Target, a DUF2528 family protein from Acinetobacter: MSIWWEIDIKTGIVDHDSISWINDNFEVTEDTVFDLSQDLLQINFKNQKIILDVGWYPDLDANGAFRTELIKDNDWENPIISVESKNIGSLKHDIGRAISDRIYE

Starting minibinder, 88 residues: DKLAKLKALLLKRFRRRMKELFKSGNVDKDTIKSNFQKFFLNLFKESGFSAEERKEKFEKIIDSIPSSVYFNPDAAVEFFEKTLKKYQ

Predicted complex (target, then binder):
Amino acid sequence: MSIWWEIDIKTGIVDHDSISWINDNFEVTEDTVFDLSQDLLQINFKNQKIILDVGWYPDLDANGAFRTELIKDNDWENPIISVESKNIGSLKHDIGRAISDRIYE
Amino acid sequence: DKLAKLKALLLKRFRRRMKELFKSGNVDKDTIKSNFQKFFLNLFKESGFSAEERKEKFEKIIDSIPSSVYFNPDAAVEFFEKTLKKYQ
Repeated sequence: MSIWWEIDIKTGIVDHDSISWINDNFEVTEDTVFDLSQDLLQINFKNQKIILDVGWYPDLDANGAFRTELIKDNDWENPIISVESKNIGSLKHDIGRAISDRIYE
Repeated sequence: DKLAKLKALLLKRFRRRMKELFKSGNVDKDTIKSNFQKFFLNLFKESGFSAEERKEKFEKIIDSIPSSVYFNPDAAVEFFEKTLKKYQ
């Protein structure tokens, strides 16, 4: 069991993290959206050839969303999970749920 | 112009990502290939290519990656930038 950002990431290795600095009070606005990008988080599950990827889409658009995806076998065209969330609480839930549903203990 | 802005953002972020990846020391071929695929997917969708066209383009890009890319972040960025220029 490995806990990262209050999430059980199981066997995951955090390859890229530009999101965990944000607390639960963070609001996406025209001013804060500049801190977000399409490349916010990557957690690698090499034993299953799965990547968890999080980005904000559309880029620099305050009306966008966090997109949490599981990519199997580098098939970026066809994520096995793709969900969107508008705030940090929902984002943490999406990450935890994706890992719980697909990743081995 | 929208496409040009996207290319500039993708290049800036790809450069940052390669610098981070190589500095960490956890570089492998699959990780580098995966980053190429991720960054080009958005570009190809904005360019209006079909899923079949994108698959063909990804295969060609991956097959043409110089070996130096896997050992040198500047080489990876150079190849990424040259490849971006093909889609104007």

The target site combines strand residues, including His16, Gln42 and Asp53, with loop residues such as Ser37, Gln38, Asp39, Asp59, Trp76 and Glu77. The binder faces it mainly with helices 1 and 2. All structures and binding effects here are computed predictions, not experimental findings. Each mutant is compared with its parent, the best design so far.

## Mutant 1: position 5

If Lys5 to Leu goes into the binder, is the complex more or less stable?

Prediction: More stable. Neither side chain at this helix 1 position touches the target steadily, so contacts do not explain the gain. This mutant becomes the parent.

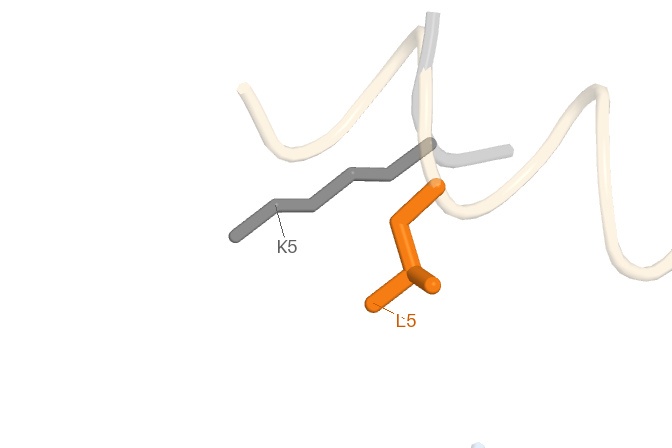
Lys5 to Leu, with no target residue near enough to draw; close-ups show old side chains gray, new ones orange and target residues blue. The close-ups each come from a single predicted structure, whose polar contacts are dashed; only those that persist from model to model count as bonds in the text.

## Mutant 2: position 20

What does Glu20 to Ser mean for target engagement?

Prediction: Probably weaker engagement. In helix 1, serine keeps glutamate's hydrogen bond to target His16 and adds packing. Nearby contacts rearrange, however, and binder Lys38 loses its salt bridge to target Asp39. A hydrogen bond to the histidine is apparently not enough. The parent stays.

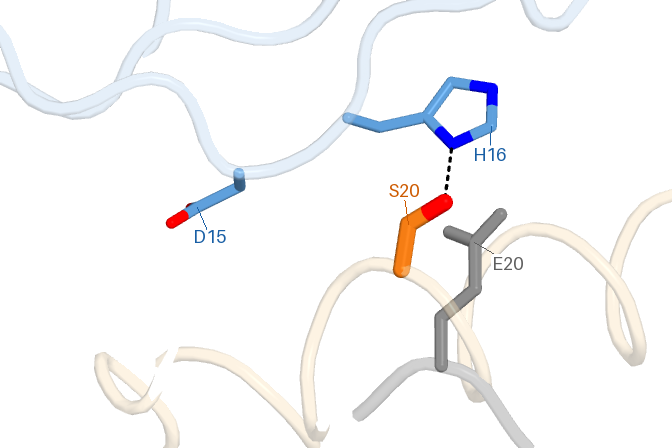
Glu20 to Ser beside target Asp15 and His16.

## Mutant 3: positions 16 and 17

Is Arg16 to Lys with Arg17 to Ser worth synthesizing for tighter binding?

Prediction: No, it probably binds worse. Both helix 1 arginines form salt bridges with target Asp39. Lysine instead contacts target His16 and Ser18, while serine only grazes the surface. Losing both charge pairs plausibly outweighs the new contacts.

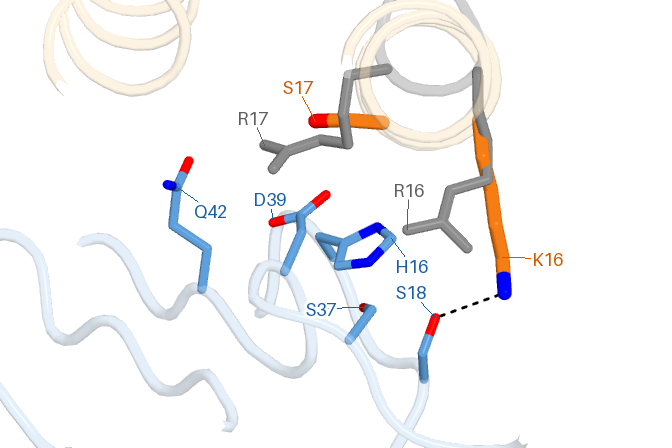
Arg16 to Lys and Arg17 to Ser near target His16, Ser18 and Asp39.

## Mutant 4: positions 17 and 20

In what direction, if any, does Arg17 to Phe with Glu20 to His move binding?

Prediction: Sharply downward. Phenylalanine rests against target Asp39 but cannot reproduce arginine's salt bridge there or its hydrogen bond to target Gln42. The new histidine still contacts target His16. An uncharged ring seems a poor partner for aspartate, though either replacement could contribute.

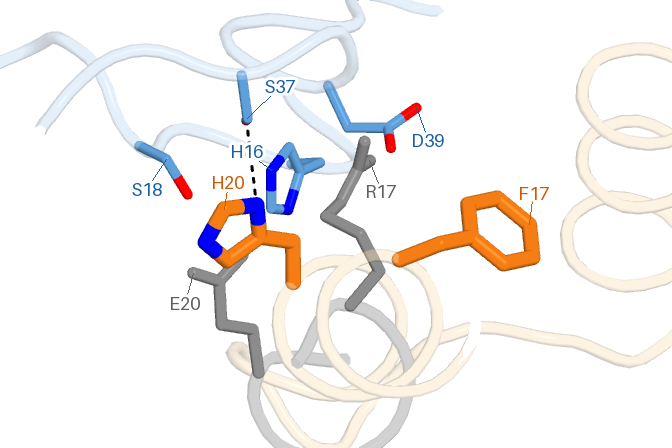
Arg17 to Phe and Glu20 to His near target His16 and Asp39, with the old binder overlaid on the new pose.

## Mutant 5: position 41

Suppose someone swaps Leu41 to Gly. Is that an upgrade for binding?

Prediction: No, a downgrade. Leucine in helix 2 packs against target Trp76 and Glu77, and glycine keeps neither contact. Lost nonpolar surface is a likely cause, and glycine may also loosen the helix.

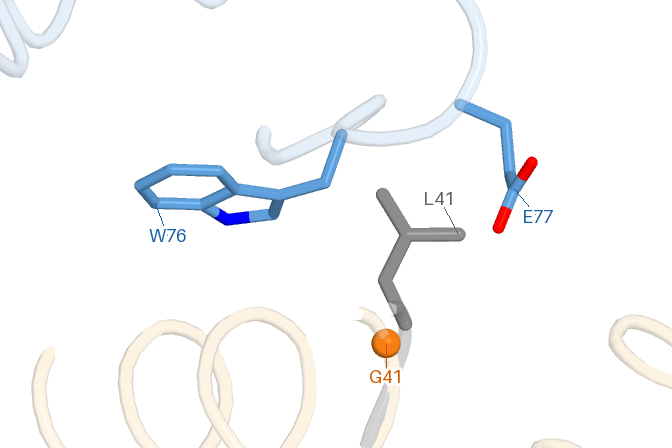
Leu41 to Gly opposite target Trp76 and Glu77.

## Mutant 6: positions 10 and 30

How does Leu10 to Lys with Asp30 to Glu fare against the target?

Prediction: About as well as the parent. In helix 1, where leucine has no steady contact, lysine gains a hydrogen bond to target Gln38 and a salt bridge to target Asp59. In helix 2, the longer glutamate turns a glancing contact with target Asn74 into a hydrogen bond. Binder Glu46 also moves near target Asp59, and repulsion may offset these gains. Neither replacement is kept.

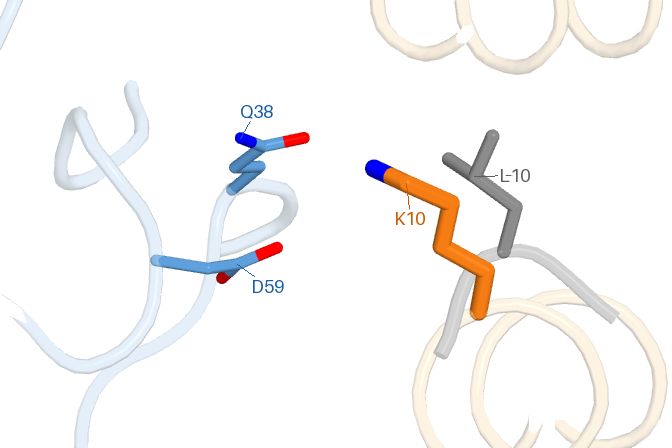
Leu10 to Lys beside target Gln38 and Asp59.

## Mutant 7: positions 26 and 38

With Asn26 to Asp and Lys38 to Val, is the complex more or less stable?

Prediction: Much less stable. In the parent, loop residue Asn26 hydrogen-bonds to target Lys46. Binder Lys38, in helix 2, forms salt bridges with target Asp39 and Asp53 and packs on target Trp76. The mutant cannot be placed reliably on the target. Valine's lack of charge is a plausible cause, but this pair does not isolate it.

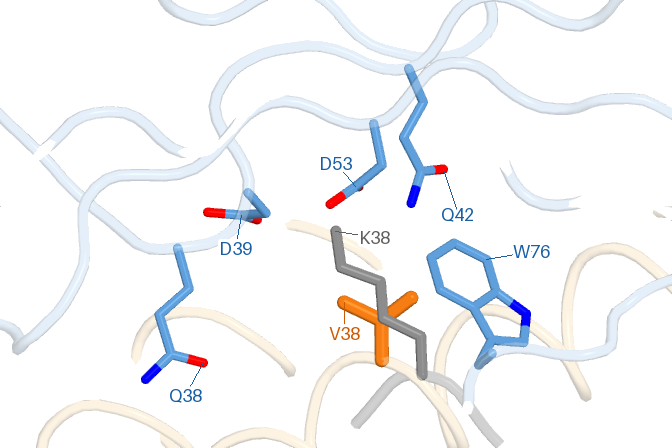
Lys38 to Val among target Asp39, Asp53 and Trp76.

## Mutant 8: positions 38 and 41

What follows for engagement from Lys38 to Thr with Leu41 to Phe?

Prediction: Probably far weaker engagement. No dependable binding arrangement emerges. Threonine lacks lysine's charge and reach toward the target aspartates, while phenylalanine changes the shape facing target Trp76. Their effects cannot be separated.

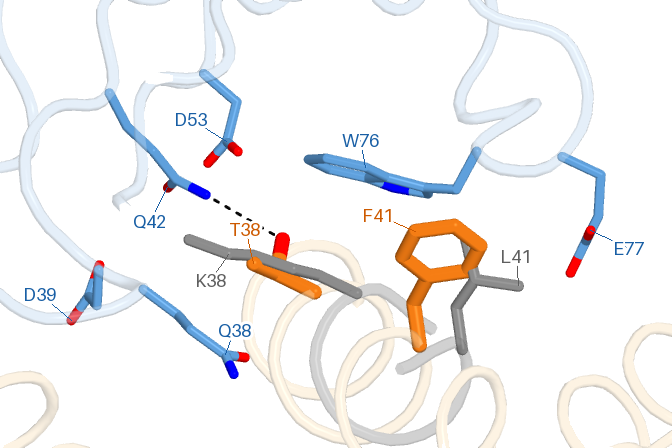
Lys38 to Thr and Leu41 to Phe near target Asp39, Asp53, Trp76 and Glu77.

## Mutant 9: position 38

For tighter binding, is Lys38 to Leu worth making?

Prediction: No, it probably binds far worse. This replacement alone leaves the binder's placement uncertain. Leucine offers nonpolar bulk but no salt bridges, suggesting that target Asp39 and Asp53 need a positive partner here.

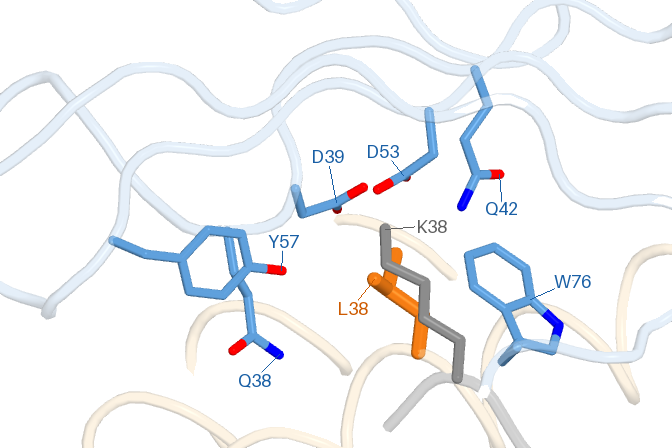
Lys38 to Leu facing target Asp39, Asp53 and Trp76.

## Mutant 10: position 54

Which way, if at all, does Arg54 to Tyr shift binding?

Prediction: Downward. Arginine reaches from helix 3 to form a salt bridge with target Glu77, which neutral tyrosine only brushes. That charge pair appears useful.

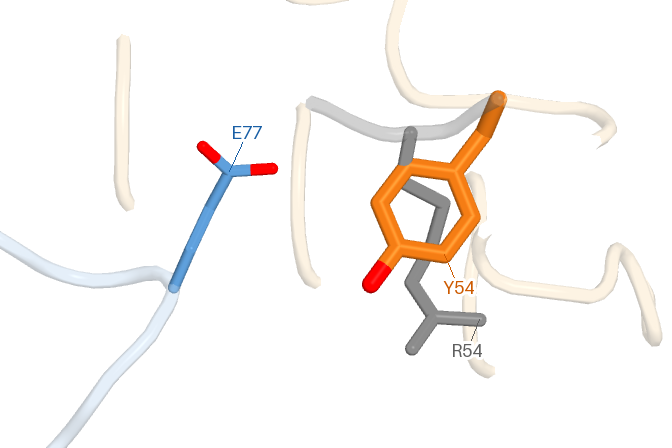
Arg54 to Tyr beside target Glu77, with the old binder overlaid on the new pose.

## Mutant 11: positions 42 and 84

Would swapping Asn42 to Asp and Leu84 to Met upgrade binding?

Prediction: No, a downgrade. Asparagine in helix 2 hydrogen-bonds to target Gln38, whereas aspartate hardly reaches it, and binder Lys38 loses its salt bridge to target Asp39. Position 84, in helix 5, has no steady target contact either way. Added negative charge near an acidic patch is the likelier cause, though unproven.

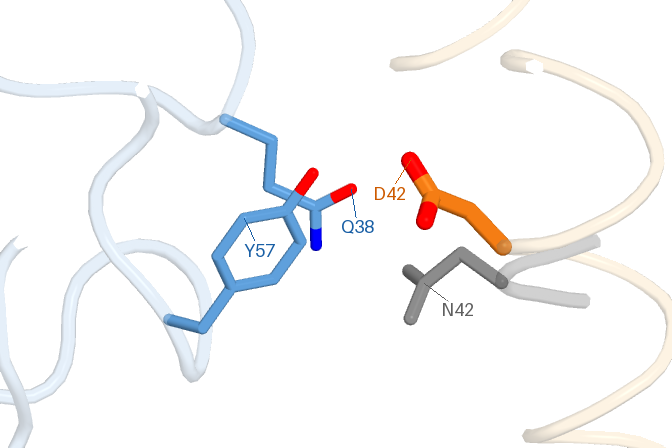
Asn42 to Asp near target Gln38 and Tyr57.

## Mutant 12: positions 20 and 41

How does Glu20 to Pro with Leu41 to Lys compare with the parent?

Prediction: It fares far worse. Proline loses the hydrogen bond to target His16 and may distort helix 1. Lysine packs on target Trp76 and hydrogen-bonds to its backbone, but gives up leucine's contact with target Glu77. Either replacement may be costly.

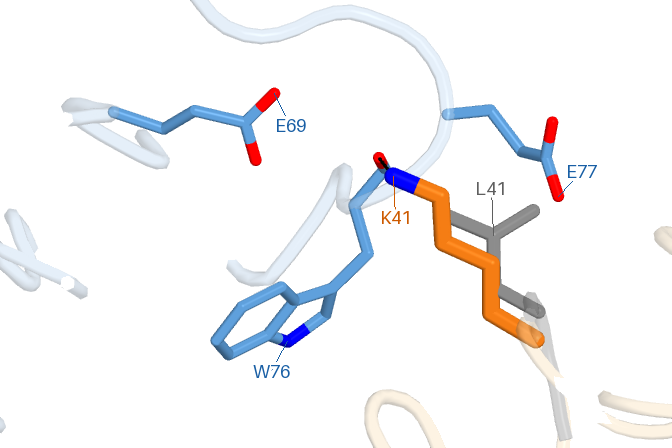
Leu41 to Lys near target Glu69, Trp76 and Glu77.

## Mutant 13: positions 20 and 87

Do Glu20 to Asn and Tyr87 to Phe make the complex more or less stable?

Prediction: Less stable. Asparagine, shorter and uncharged, scarcely meets target His16. Position 87, in the binder's tail, has no steady target contact before or after, so the lost hydrogen bond is the more obvious suspect.

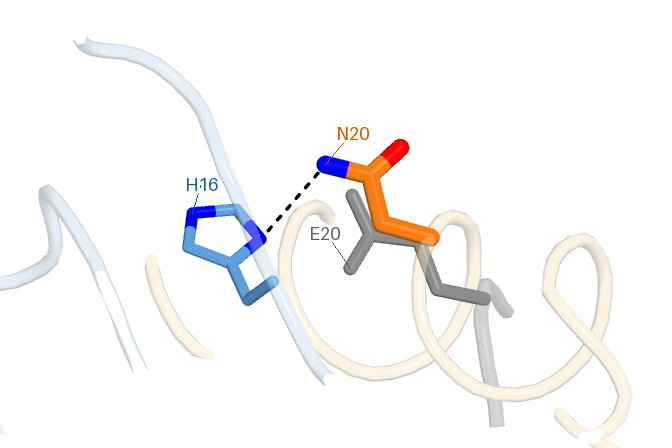
Glu20 to Asn beside target His16.

## Mutant 14: positions 38 and 42

How do Lys38 to Met and Asn42 to Met affect engagement?

Prediction: Probably far weaker engagement. The model finds no convincing complex. Methionine approximates lysine's length without its charge, and it is a poor substitute for asparagine's hydrogen bond to target Gln38. Despite the second replacement, the result fits a need for positive charge at binder position 38.

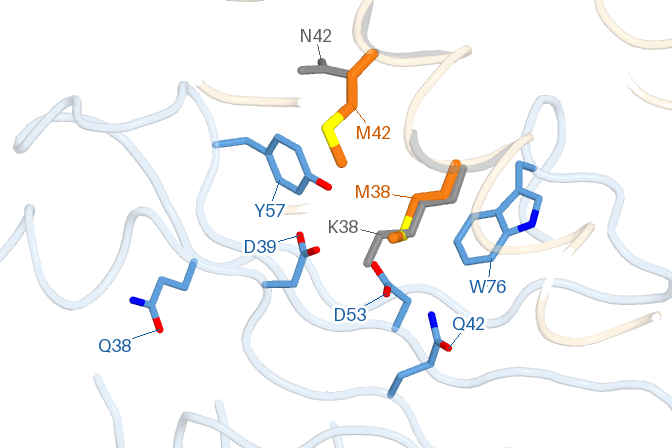
Lys38 to Met and Asn42 to Met near target Gln38, Asp39, Asp53 and Tyr57.

## Mutant 15: positions 13 and 41

Is Arg13 to Asn with Leu41 to Ile worth synthesizing for tighter binding?

Prediction: Yes, likely worth it. In helix 1, asparagine gives up arginine's salt bridge to target Asp59 and its packing on target Ser37. Isoleucine keeps the contact with target Glu77 but not Trp76. Elsewhere, some bonds break while binder Arg16 and Asn42 gain hydrogen bonds to target His16 and Arg67, respectively. The binder may seat better overall, but neither replacement can be credited alone. Both enter the new parent.

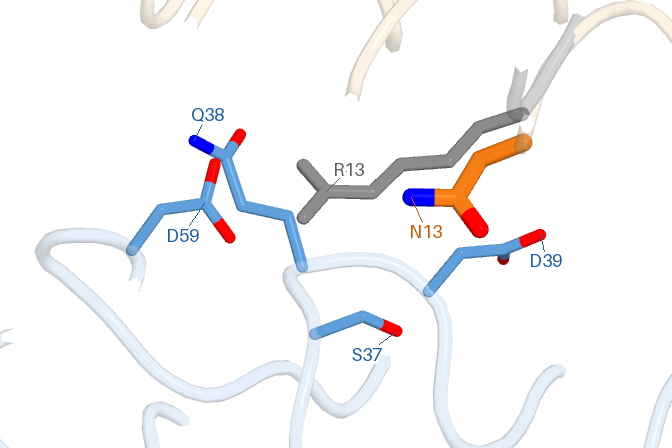
Arg13 to Asn near target Ser37, Asp39 and Asp59.

## Mutant 16: positions 34 and 38

In what direction, if any, do Ser34 to Trp and Lys38 to Asn move binding?

Prediction: Steeply downward. How this mutant would sit on the target is unresolved. In the parent, Ser34 of helix 2 hydrogen-bonds to target Asn74 and Trp76. Tryptophan may crowd that spot, while asparagine cannot supply lysine's salt bridges.

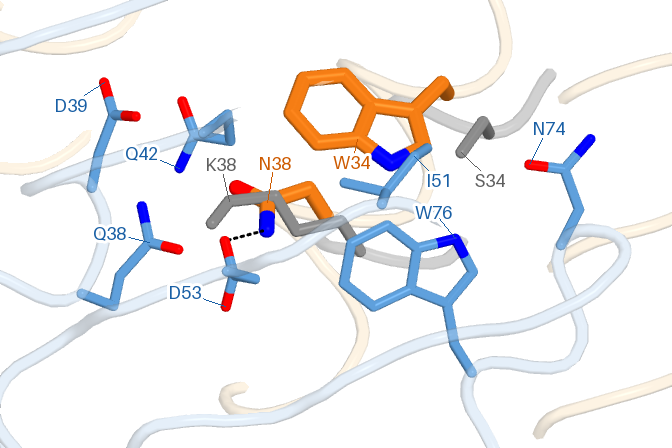
Ser34 to Trp and Lys38 to Asn near target Asp39, Asp53, Asn74 and Trp76.

## Mutant 17: positions 1 and 35

Suppose Asp1 to Ser and Asn35 to Gln go in together. Is that an upgrade?

Prediction: Yes, an upgrade. Position 1, at the chain's tip, has no steady target contact in either form. In helix 2, asparagine has none either, but glutamine, one carbon longer, hydrogen-bonds to target Gln42. That reach plausibly helps, although it is not tested alone. This mutant becomes the parent.

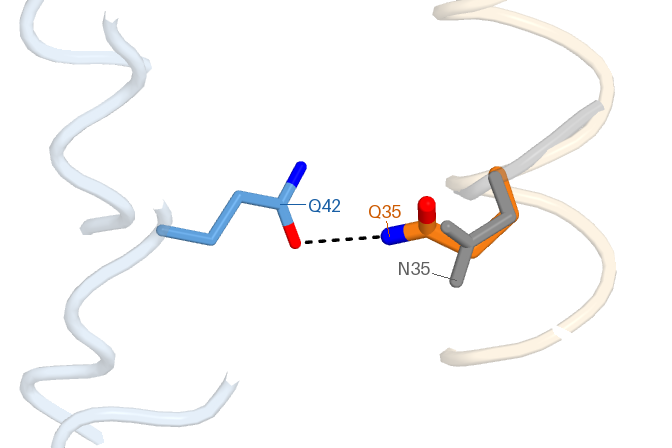
Asn35 to Gln beside target Gln42.

## Mutant 18: positions 16 and 17

How does Arg16 to Ala with Arg17 to Glu fare against the target?

Prediction: It fares far worse. Alanine loses arginine's contacts with target His16, Ser18 and Asp39. Glutamate still packs on target His16 but puts negative charge beside target Asp39. Two salt bridges thus give way to likely repulsion. The parent stays.

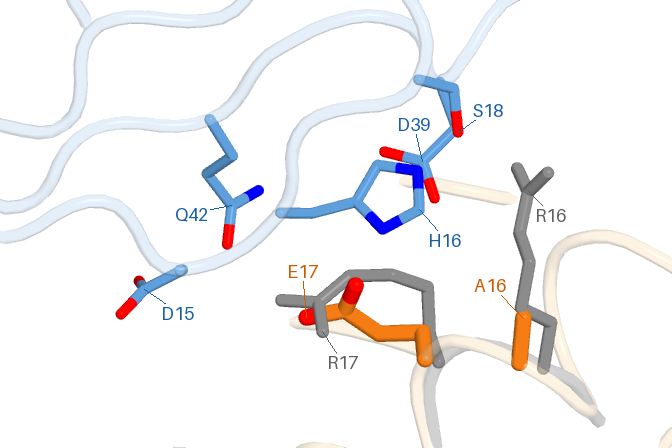
Arg16 to Ala and Arg17 to Glu near target His16, Ser18, Asp39 and Gln42.

## The final design

Mutant 17 is the best overall, carrying Asp1 to Ser, Lys5 to Leu, Arg13 to Asn, Asn35 to Gln and Leu41 to Ile. It is predicted to bind far better than the start, with a confidently modelled interface in which binder Leu5 now packs on target Leu60.

Final sequence: SKLALLKALLLKNFRRRMKELFKSGNVDKDTIKSQFQKFFINLFKESGFSAEERKEKFEKIIDSIPSSVYFNPDAAVEFFEKTLKKYQ

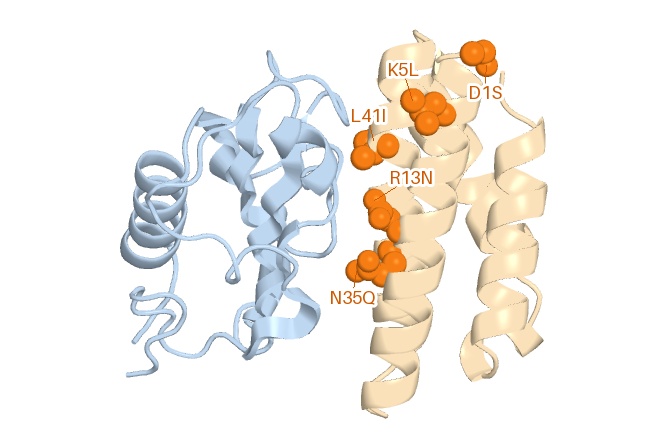
The final complex, with the target pale blue, the binder pale orange and side chains that differ from the start as orange spheres.

## What this target wants

The predictions favor long, positive side chains facing the target's acidic residues: binder Lys38 at Asp39 and Asp53, Arg16 and Arg17 at Asp39, and Arg54 at Glu77. Lys38 has the strongest support, since every mutant lacking it loses a reliable placement.

Around these, they favor binder Glu20 against target His16, and leucine or isoleucine at binder position 41 by target Glu77. Leu5 is favored too. Polar Ser34, Gln35 and Asn42 belong to the best design, though none is tested alone.

They disfavor neutral replacements for those four basic residues, glycine at binder position 41 and, more tentatively, acidic side chains at binder positions 17 and 42. Not every salt bridge is needed: those to target Asp59 can come or go without a matching change in predicted binding.